Mutating a minibinder against a PEP-CTERM protein

The target was a PEP-CTERM protein-sorting domain-containing protein from Oxalobacteraceae.

Target sequence: MNFKAIAVAAALLASAGAHADNYVVDLTGGPTNWTGGFTATHGAGNFTDTFTFTNFSGKGLAAGFAANYAYKGHDINFTSATLNGITLDLTNTGKESAVRFEDLAVNGPLTLIVSGVSIGSASYSGTLDLVAAPVPEPTTYGMMLGGMGLLAFVARRRKQG

Starting binder sequence: DFIARFRERMAIRVIVPGEDPERILDRSADIAERRLRFARERGLPLTSDSLRDFFDEVEDEGEEVEPEVKNLVFNFFFGEGAADAEAAQ

Backbone model:
């Protein structure tokens, strides 16, 4: 018997309270600025969610924010979060829990892994934003401008409100 | 006016895959505007506690608020940039 295809389909149907889920998130926008949204819902217990972001692979700077809102004793406490293996900052306050990162250098496909504990049935939602690095031009001008462009994009993201 | 500000700010920050983003954003903007009205009519501060009171009343009256909508509304009032939005209102 071959059960591996069934597990993938179950992850895509994500209405069940599974302890481990796999999600595919299509990034939209481009060619420079990409964004994707996601959500996950869990019953009580430990969970690990894997978000694979598609439509972009390459160098860039990633930023993101995901949060759970505690409601009527339903809450999530995050225990670990990584983007491409890089540990992300976590906040757990009893009223809200969050995962946050800014100016995170990436190269290649993006994989976000989020683990935590759900108290009761709870969900969290968030976004990932990416500023792609310019492709170097064959000319000297293009190489210089490409580097400056990436720095300018990063600076603008910090000041946007 | 409020609806347009909500949609513009939230479209890039929180998007729910698998649903029509425009429908979810419109739904969330409506709920957020109703939350502001709820707090104003009762003289309540715009805190997470009064947000909870609002959701409790809406759902006690039989209206289900989707988890995604609750999270979008929460992120608008208390997520990144929330202090600017709260101060402006």
């Amino acid at each position: 018997m071959n059960f591996k295809a069934i597990a993938v389909a179950a992850a895509l149907l994500a209405s069940a309270g599974a302890h481990a889920d796999n999600y595919v998130v299509d990034l939209t926008g481009g060619p420079t600025n990409w964004t994707g949204g996601f959500t996950a819902t869990h019953g009580a217990g430990n969970f690990t969610d894997t978000f694979t972001f598609t439509n972009f692979s390459g160098k860039g700077l990633a930023a993101g924010f995901a949060a759970n809102y505690a409601y009527k004793g339903h809450d999530i406490n995050f225990t670990s979060a990584t983007l491409n293996g890089i540990t992300l900052d976590l906040t757990n306050t009893g009223k809200e829990s969050a995962v946050r990162f800014e100016d995170l250098a990436v190269n290649g496909p993006l994989t976000l892994i989020v683990s935590g504990v759900s108290i009761g049935s709870a969900s969290y939602s968030g976004t990932l934003d990416l500023v792609a690095a310019p492709v170097p031009e064959p000319t000297t001008y293009g190489m210089m401008l490409g580097g400056m462009g990436l720095l300018a994009f990063v600076a603008r993201r910090r000041k946007q409100g | 006016d409020f609806i347009a500000r909500f949609r513009e700010r939230m479209a890039i920050r929180v998007i729910v895959p698998g649903e029509d983003p425009e429908r979810i954003l419109d739904r969330s903007a409506d709920i957020a505007e109703r939350r502001l009205r709820f707090a104003r009519e009762r003289g309540l501060p715009l805190t997470s506690d009064s947000l909870r009171d609002f959701f409790d009343e809406v759902e006690d009256e039989g209206e289900e608020v989707e988890p995604e909508v609750k999270n979008l509304v929460f992120n608008f009032f208390f997520g990144e940039g929330a202090a600017d939005a709260e101060a402006a209102q």

All structures and outcomes here came from computational prediction, and none was measured in a laboratory.

The first mutant carried L51E, in the binder's third helix, where leucine rested against the target's Y69. It was predicted to destabilize the complex, and the starting design was kept. The mutant could not be placed reliably on the target, perhaps because a charged carboxylate was a poor substitute for leucine beside an aromatic ring.

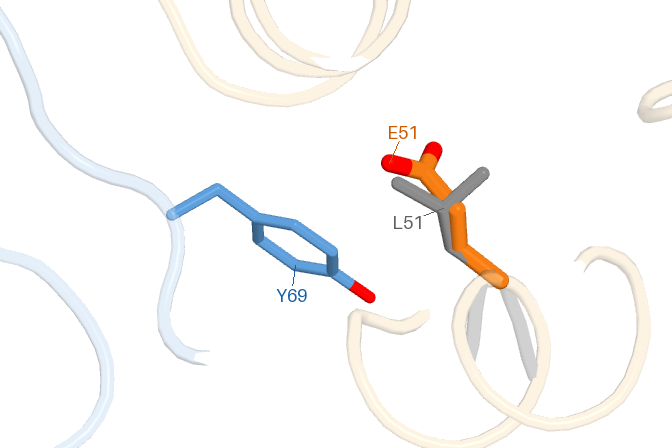
L51E overlaid on the earlier pose near target Y69, with the old side chain gray, the new one orange and target residues blue. Here and below, any dashes link polar atoms that lie close in one sampled model; the text follows the consensus of the predictions, so the two can differ.

Next came I12P/N71Q. I12, in the first helix, grazed the target's T35 and T127, while N71, in the fourth, lightly brushed target residues 67–69 and 123–125. The pair was predicted to stabilize the complex and became the best design so far. P12 made no lasting contact, but Q71 lay against the target's N68, Y69 and S123 and hydrogen-bonded to the Y69 backbone. The binder shifted, bringing its F78 onto that tyrosine as its L51 and F55 left it. Glutamine's extra reach may have helped, though neither mutation was tested alone.

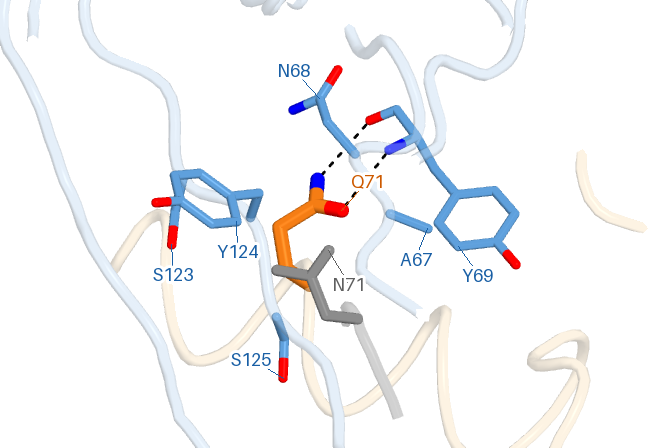
N71Q beside target A67, N68, Y69, S123, Y124 and S125.

I15Q replaced a first-helix isoleucine that only skimmed the target's G37 and T39. The prediction was a more stable complex, and the mutation was carried forward. Q15 hydrogen-bonded to the backbone of target V24, while the binder's P12, R13 and E68 gained contacts with target G37, T127 and T39, respectively. An amide can bond to exposed strand backbone as a hydrocarbon side chain cannot, which probably explained the gain.

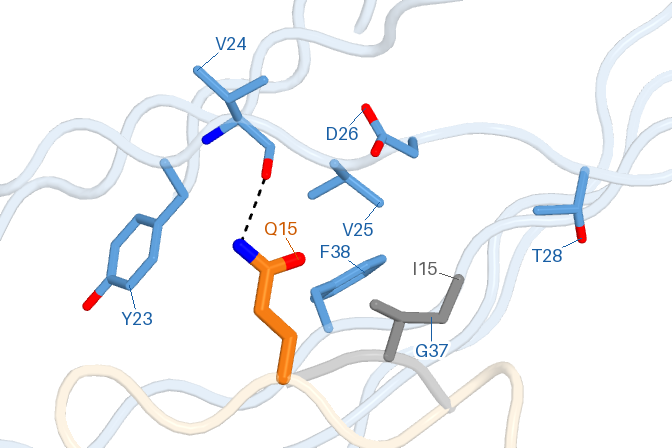
I15Q among target residues including V24, V25, D26 and G37.

V16T altered the loop after the first helix, where valine leaned on the target's T39. It was predicted to destabilize the complex greatly and was dropped. No dependable binding arrangement emerged. Threonine is about the size of valine but swaps a methyl for a hydroxyl, which may have lacked a partner in this setting.

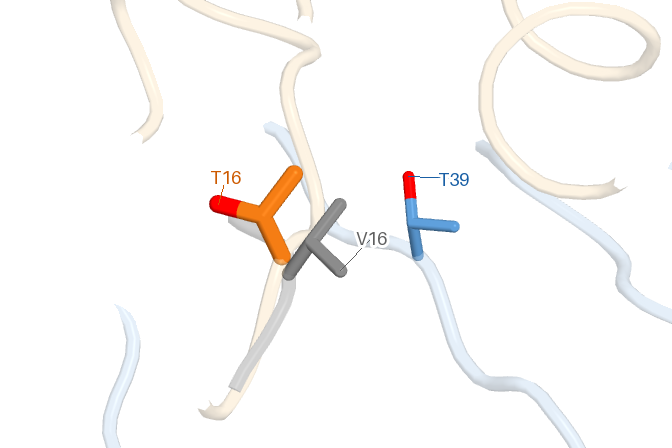
V16T overlaid on the earlier pose beside target T39.

R13N shortened a first-helix arginine that lay along the target's T127 and hydrogen-bonded to it. The complex was predicted to lose stability, so the arginine stayed. N13 still bonded to T127 and added a bond from its backbone to target T39, but the binder moved. In this background, the new bond may not have repaid the loss of arginine's packing.

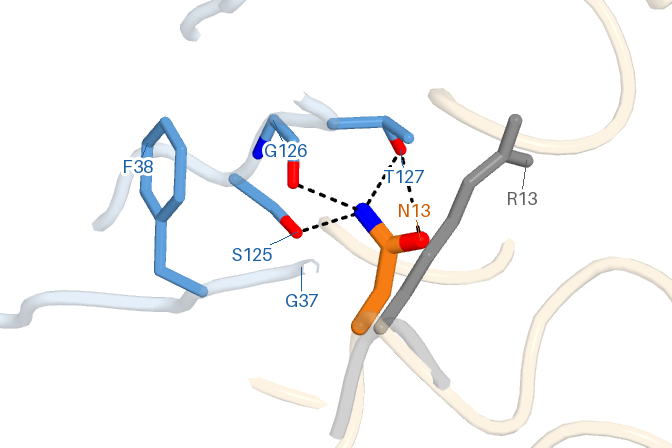
R13N near target G37, F38, S125, G126 and T127.

In the fourth helix, N75K removed an asparagine that hydrogen-bonded to both the side chain and backbone of target S125. A large destabilization was predicted, and the mutant was set aside. Its position on the target was uncertain. Lysine was probably too long, or its charge too costly, for a spot that had held a compact amide.

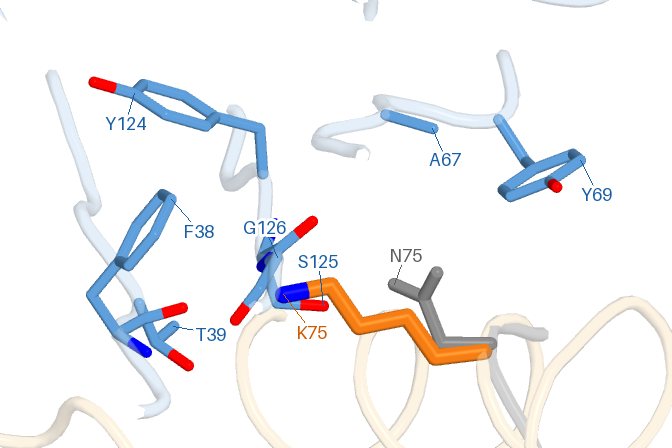
N75K overlaid on the earlier pose near target A67, Y69, Y124 and S125.

E68H/F74V changed two more residues of that helix. E68 touched the target's T39 and T41 and hydrogen-bonded to the latter, while F74 sat against target Y69. Together the mutations were predicted to destabilize the complex severely, and neither was kept. Without a trustworthy structure the cause stayed open, since losing either the carboxylate or the phenyl ring could have mattered.

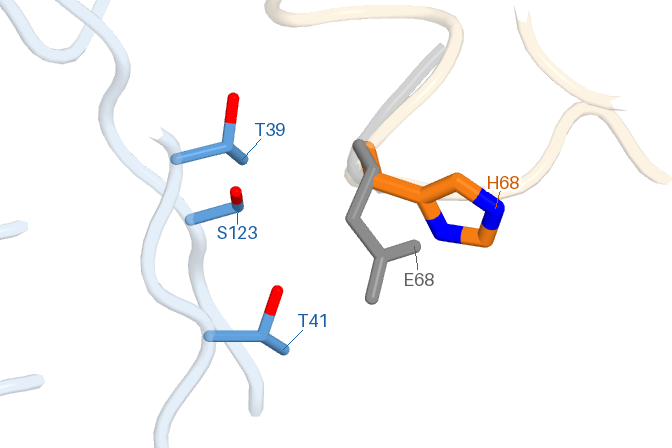
E68H overlaid on the earlier pose near target T39, T41 and S123.

F74I then changed only the phenylalanine lying against target Y69. It was predicted to be strongly destabilizing and was rejected. The binder found no convincing placement. Because isoleucine is also hydrophobic, the result suggested that this contact depended on the flat shape or reach of a ring.

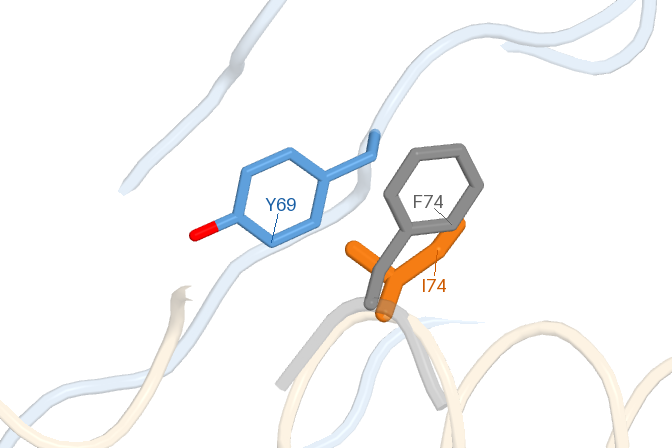
F74I overlaid on the earlier pose beside target Y69.

R13V/Q15F/E80R replaced the binder's hydrogen-bonding partners for target T127 and V24, along with a loop glutamate that touched target F65. Predicted stability fell sharply, and the best design so far stood. No reliable interface was modelled. Neither valine nor phenylalanine can make side-chain hydrogen bonds like those removed, but the charge reversal at binder position 80 could also have contributed.

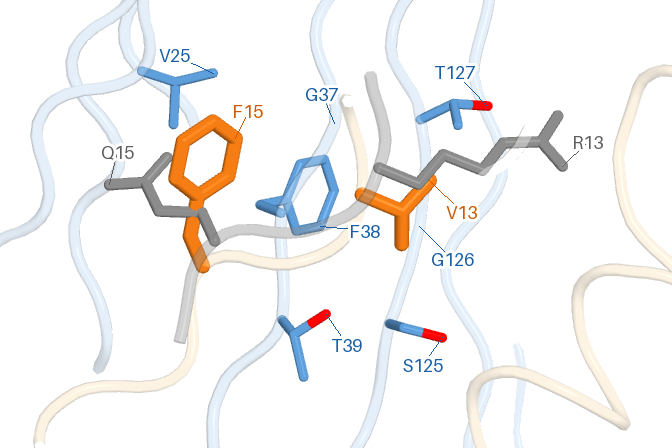
R13V and Q15F near target V25, G37, F38, T39 and T127.

E59Q/P67V involved a third-helix glutamate and a fourth-helix proline, in only faint contact with the target's Y71 and S123, respectively. This mutant was predicted to destabilize the complex markedly and was discarded. It had no well-defined position on the target, which such marginal contacts did not explain. The proline might have helped shape the start of its helix.

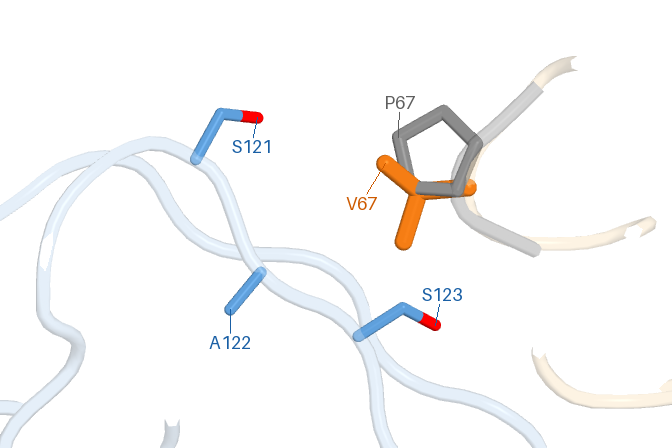
P67V overlaid on the earlier pose near target S121, A122 and S123.

R13N returned in R13N/P17L/R52Y. Beforehand, R13 bonded to target T127, loop residue P17 rested on target Y23, and R52 in the third helix lay against target Y71 while bonding to the backbones of target A70 and K95. The combination was predicted to stabilize the complex greatly and became the best design so far.

N13 now paired backbone to backbone with target T39 and also bonded to target S125 and the G126 backbone. L17 settled onto target T39, while the binder's V16 moved from there to target Y23, V25 and F38. Y52 kept the bond to target A70 and nestled against target Y71 and K95. The binder's P12 and N75 gave up hydrogen bonds to target G37 and S125. Removing proline may have freed the loop to fit the strands differently. No single mutation could be credited, but R13N, unfavorable alone, evidently worked in this company.

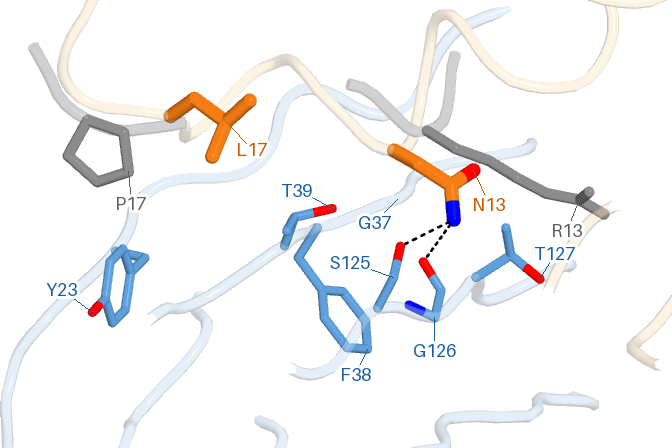
R13N and P17L near target Y23, F38, T39, S125, G126 and T127.

In D60E/E68S/D84Q, the binder's D60 scarcely reached target K72, its E68 touched target T39 and bonded to T41, and its D84 had no stable contact. The mutant was predicted to destabilize the complex and was not adopted. E60 and Q84 stayed clear of the target, while S68 traded the threonine contacts for a bond from its backbone to target S123. The binder's V16 also left target V25. Serine's short reach was a plausible cause, though it was not isolated.

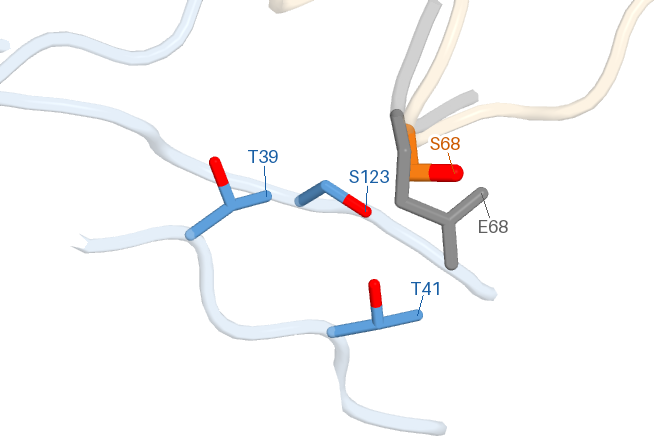
E68S near target T39, T41 and S123.

F55Y/K70F changed residues in the third and fourth helices that both leaned on target Y71, with F55 also bonding to it through its backbone. Predicted stability was essentially unchanged, and the best design so far remained. Both new rings touched that tyrosine, and F70 also reached target Y69. The binder's P12, Q15 and E59 gained hydrogen bonds, but the backbones of its residues 55 and 56 lost theirs to target Y71. Gains and losses may have cancelled.

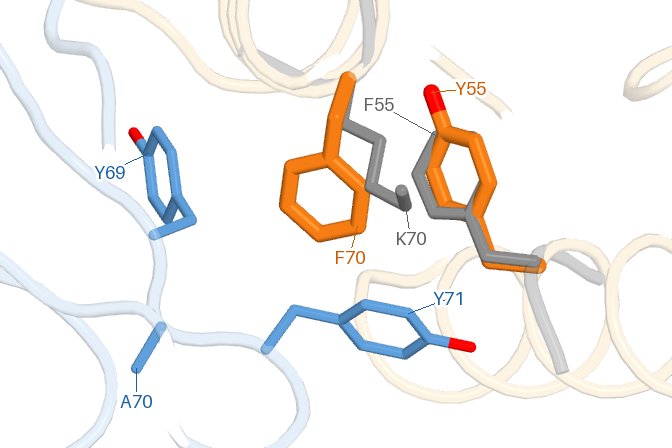
K70F and F55Y beside target Y69, A70 and Y71.

V16T was tried again, with the valine now lying against the target's Y23, V25 and F38. Here it was predicted to stabilize the complex, and it was kept. T16 retained contact with Y23 and F38 and hydrogen-bonded to the backbone of target T39, while the binder's Q15 gained a bond to the backbone of target G37. The rearranged loop apparently offered the hydroxyl a partner, which could explain why the same mutation had fared so differently before.

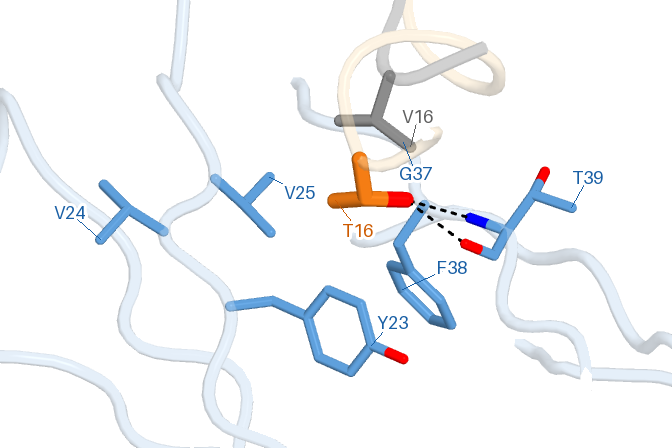
V16T among target Y23, V25, F38 and T39.

N75K was also revisited, with the asparagine now tucked against target F65 and S125. Once more the complex was predicted to be far less stable, and N75 was retained. No credible placement was found. Since the asparagine's earlier hydrogen bonds were already gone, lysine's length or charge seemed the likelier problem in both backgrounds.

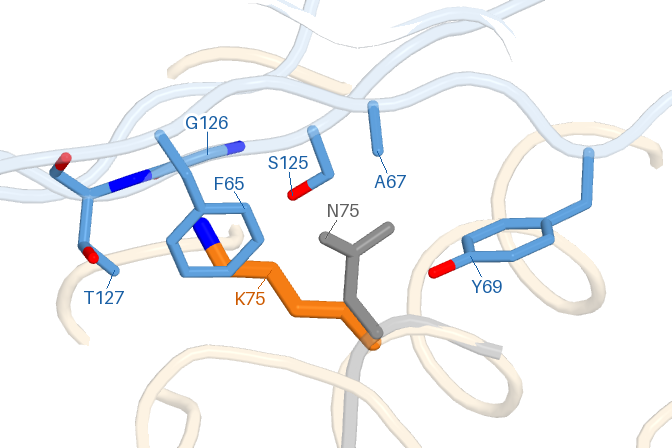
N75K overlaid on the earlier pose near target F65, A67, Y69 and S125.

D56T/E68M/Q71R touched three polar anchors. The binder's D56, in the third helix, bonded to target Y71 and formed a salt bridge with target K72. Its E68 bonded to target T41, and its Q71 to the backbone of target Y69. The mutant was predicted to destabilize the complex heavily and was abandoned. The modelled arrangement was too uncertain to interpret, and disrupting any of these anchors could have been responsible.

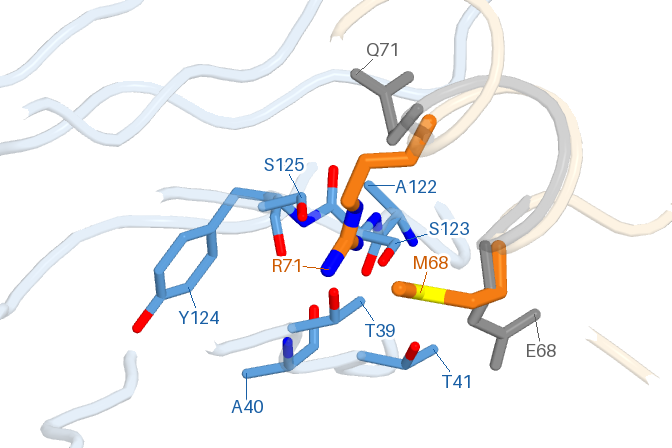
Q71R and E68M overlaid on the earlier pose near target T39, T41, S123 and S125.

Q71L changed only the glutamine that lay against target N68 and S123 and bonded to the Y69 backbone. A large loss of stability was predicted, so Q71 stayed. Leucine rested on target S123, Y124 and S125 without that bond. The backbones of binder F55 and D56 also lost their bonds to target Y71, although binder E59 gained polar contacts with target Y71 and K72. Together with the earlier move from asparagine, this suggested that the position needed both an amide and enough length to deliver it.

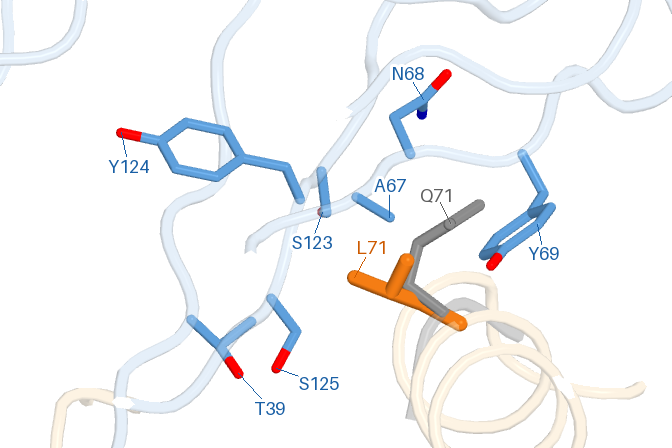
Q71L near target N68, Y69, S123, Y124 and S125.

F74H put a smaller, more polar ring in place of the phenylalanine against target Y69. It was predicted to destabilize the complex and was not kept. H74 preserved the contact, and the binder's Y52 also reached that tyrosine, but binder F55 and D56 lost their backbone bonds to target Y71. Histidine cost less than isoleucine had, albeit in a different background, consistent with a preference for a ring and especially a nonpolar one.

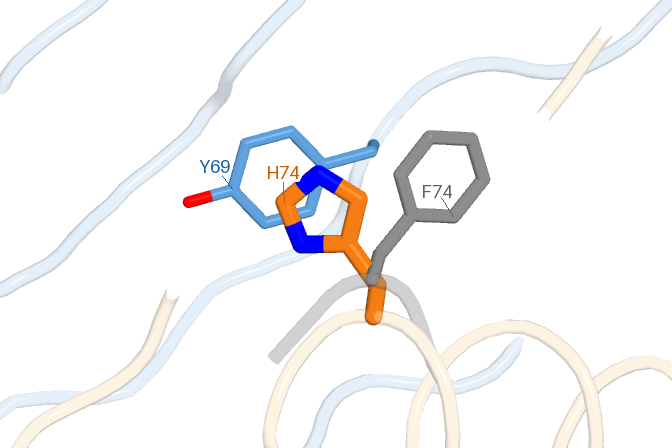
F74H beside target Y69.

The best design overall was the one obtained when V16T was retried, carrying I12P/R13N/I15Q/V16T/P17L/R52Y/N71Q. It was predicted to form a far more stable complex than the starting design, with a confidently modelled interface.

Final binder sequence: DFIARFRERMAPNVQTLGEDPERILDRSADIAERRLRFARERGLPLTSDSLYDFFDEVEDEGEEVEPEVKQLVFNFFFGEGAADAEAAQ

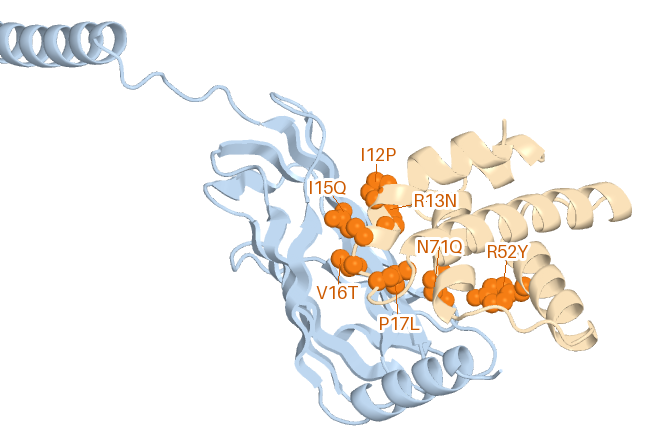
The final complex, with the target pale blue, the binder pale orange and side chains that differ from the start as orange spheres.

For this target, the predictions favored a binder that combined hydrogen bonds to exposed backbone with close packing around two tyrosines. Along the target's strands, they favored small or neutral polar residues: binder N13 engaging target T39, S125 and G126, Q15 reaching the D26 and G37 backbones, and T16 bonding to the T39 backbone beside Y23 and F38. Binder L17 added a nonpolar contact with target T39. N13 and T16 were favored only in the context of the rearranged loop.

Around target Y69, the predictions favored phenylalanine at binder position 74, with F78 alongside, and glutamine at 71 to reach the backbone. The preferred design surrounded target Y71 with binder Y52, F55, D56, E59 and K70. It also set binder D49 and D56 against target K95 and K72, and binder E68 against target T41, although those acids were never tested singly. The predictions argued against lysine at binder position 75, leucine at 71, isoleucine or histidine at 74 and, in the starting pose, glutamate at 51. Extra aromatic bulk at binder positions 55 and 70 brought no predicted benefit.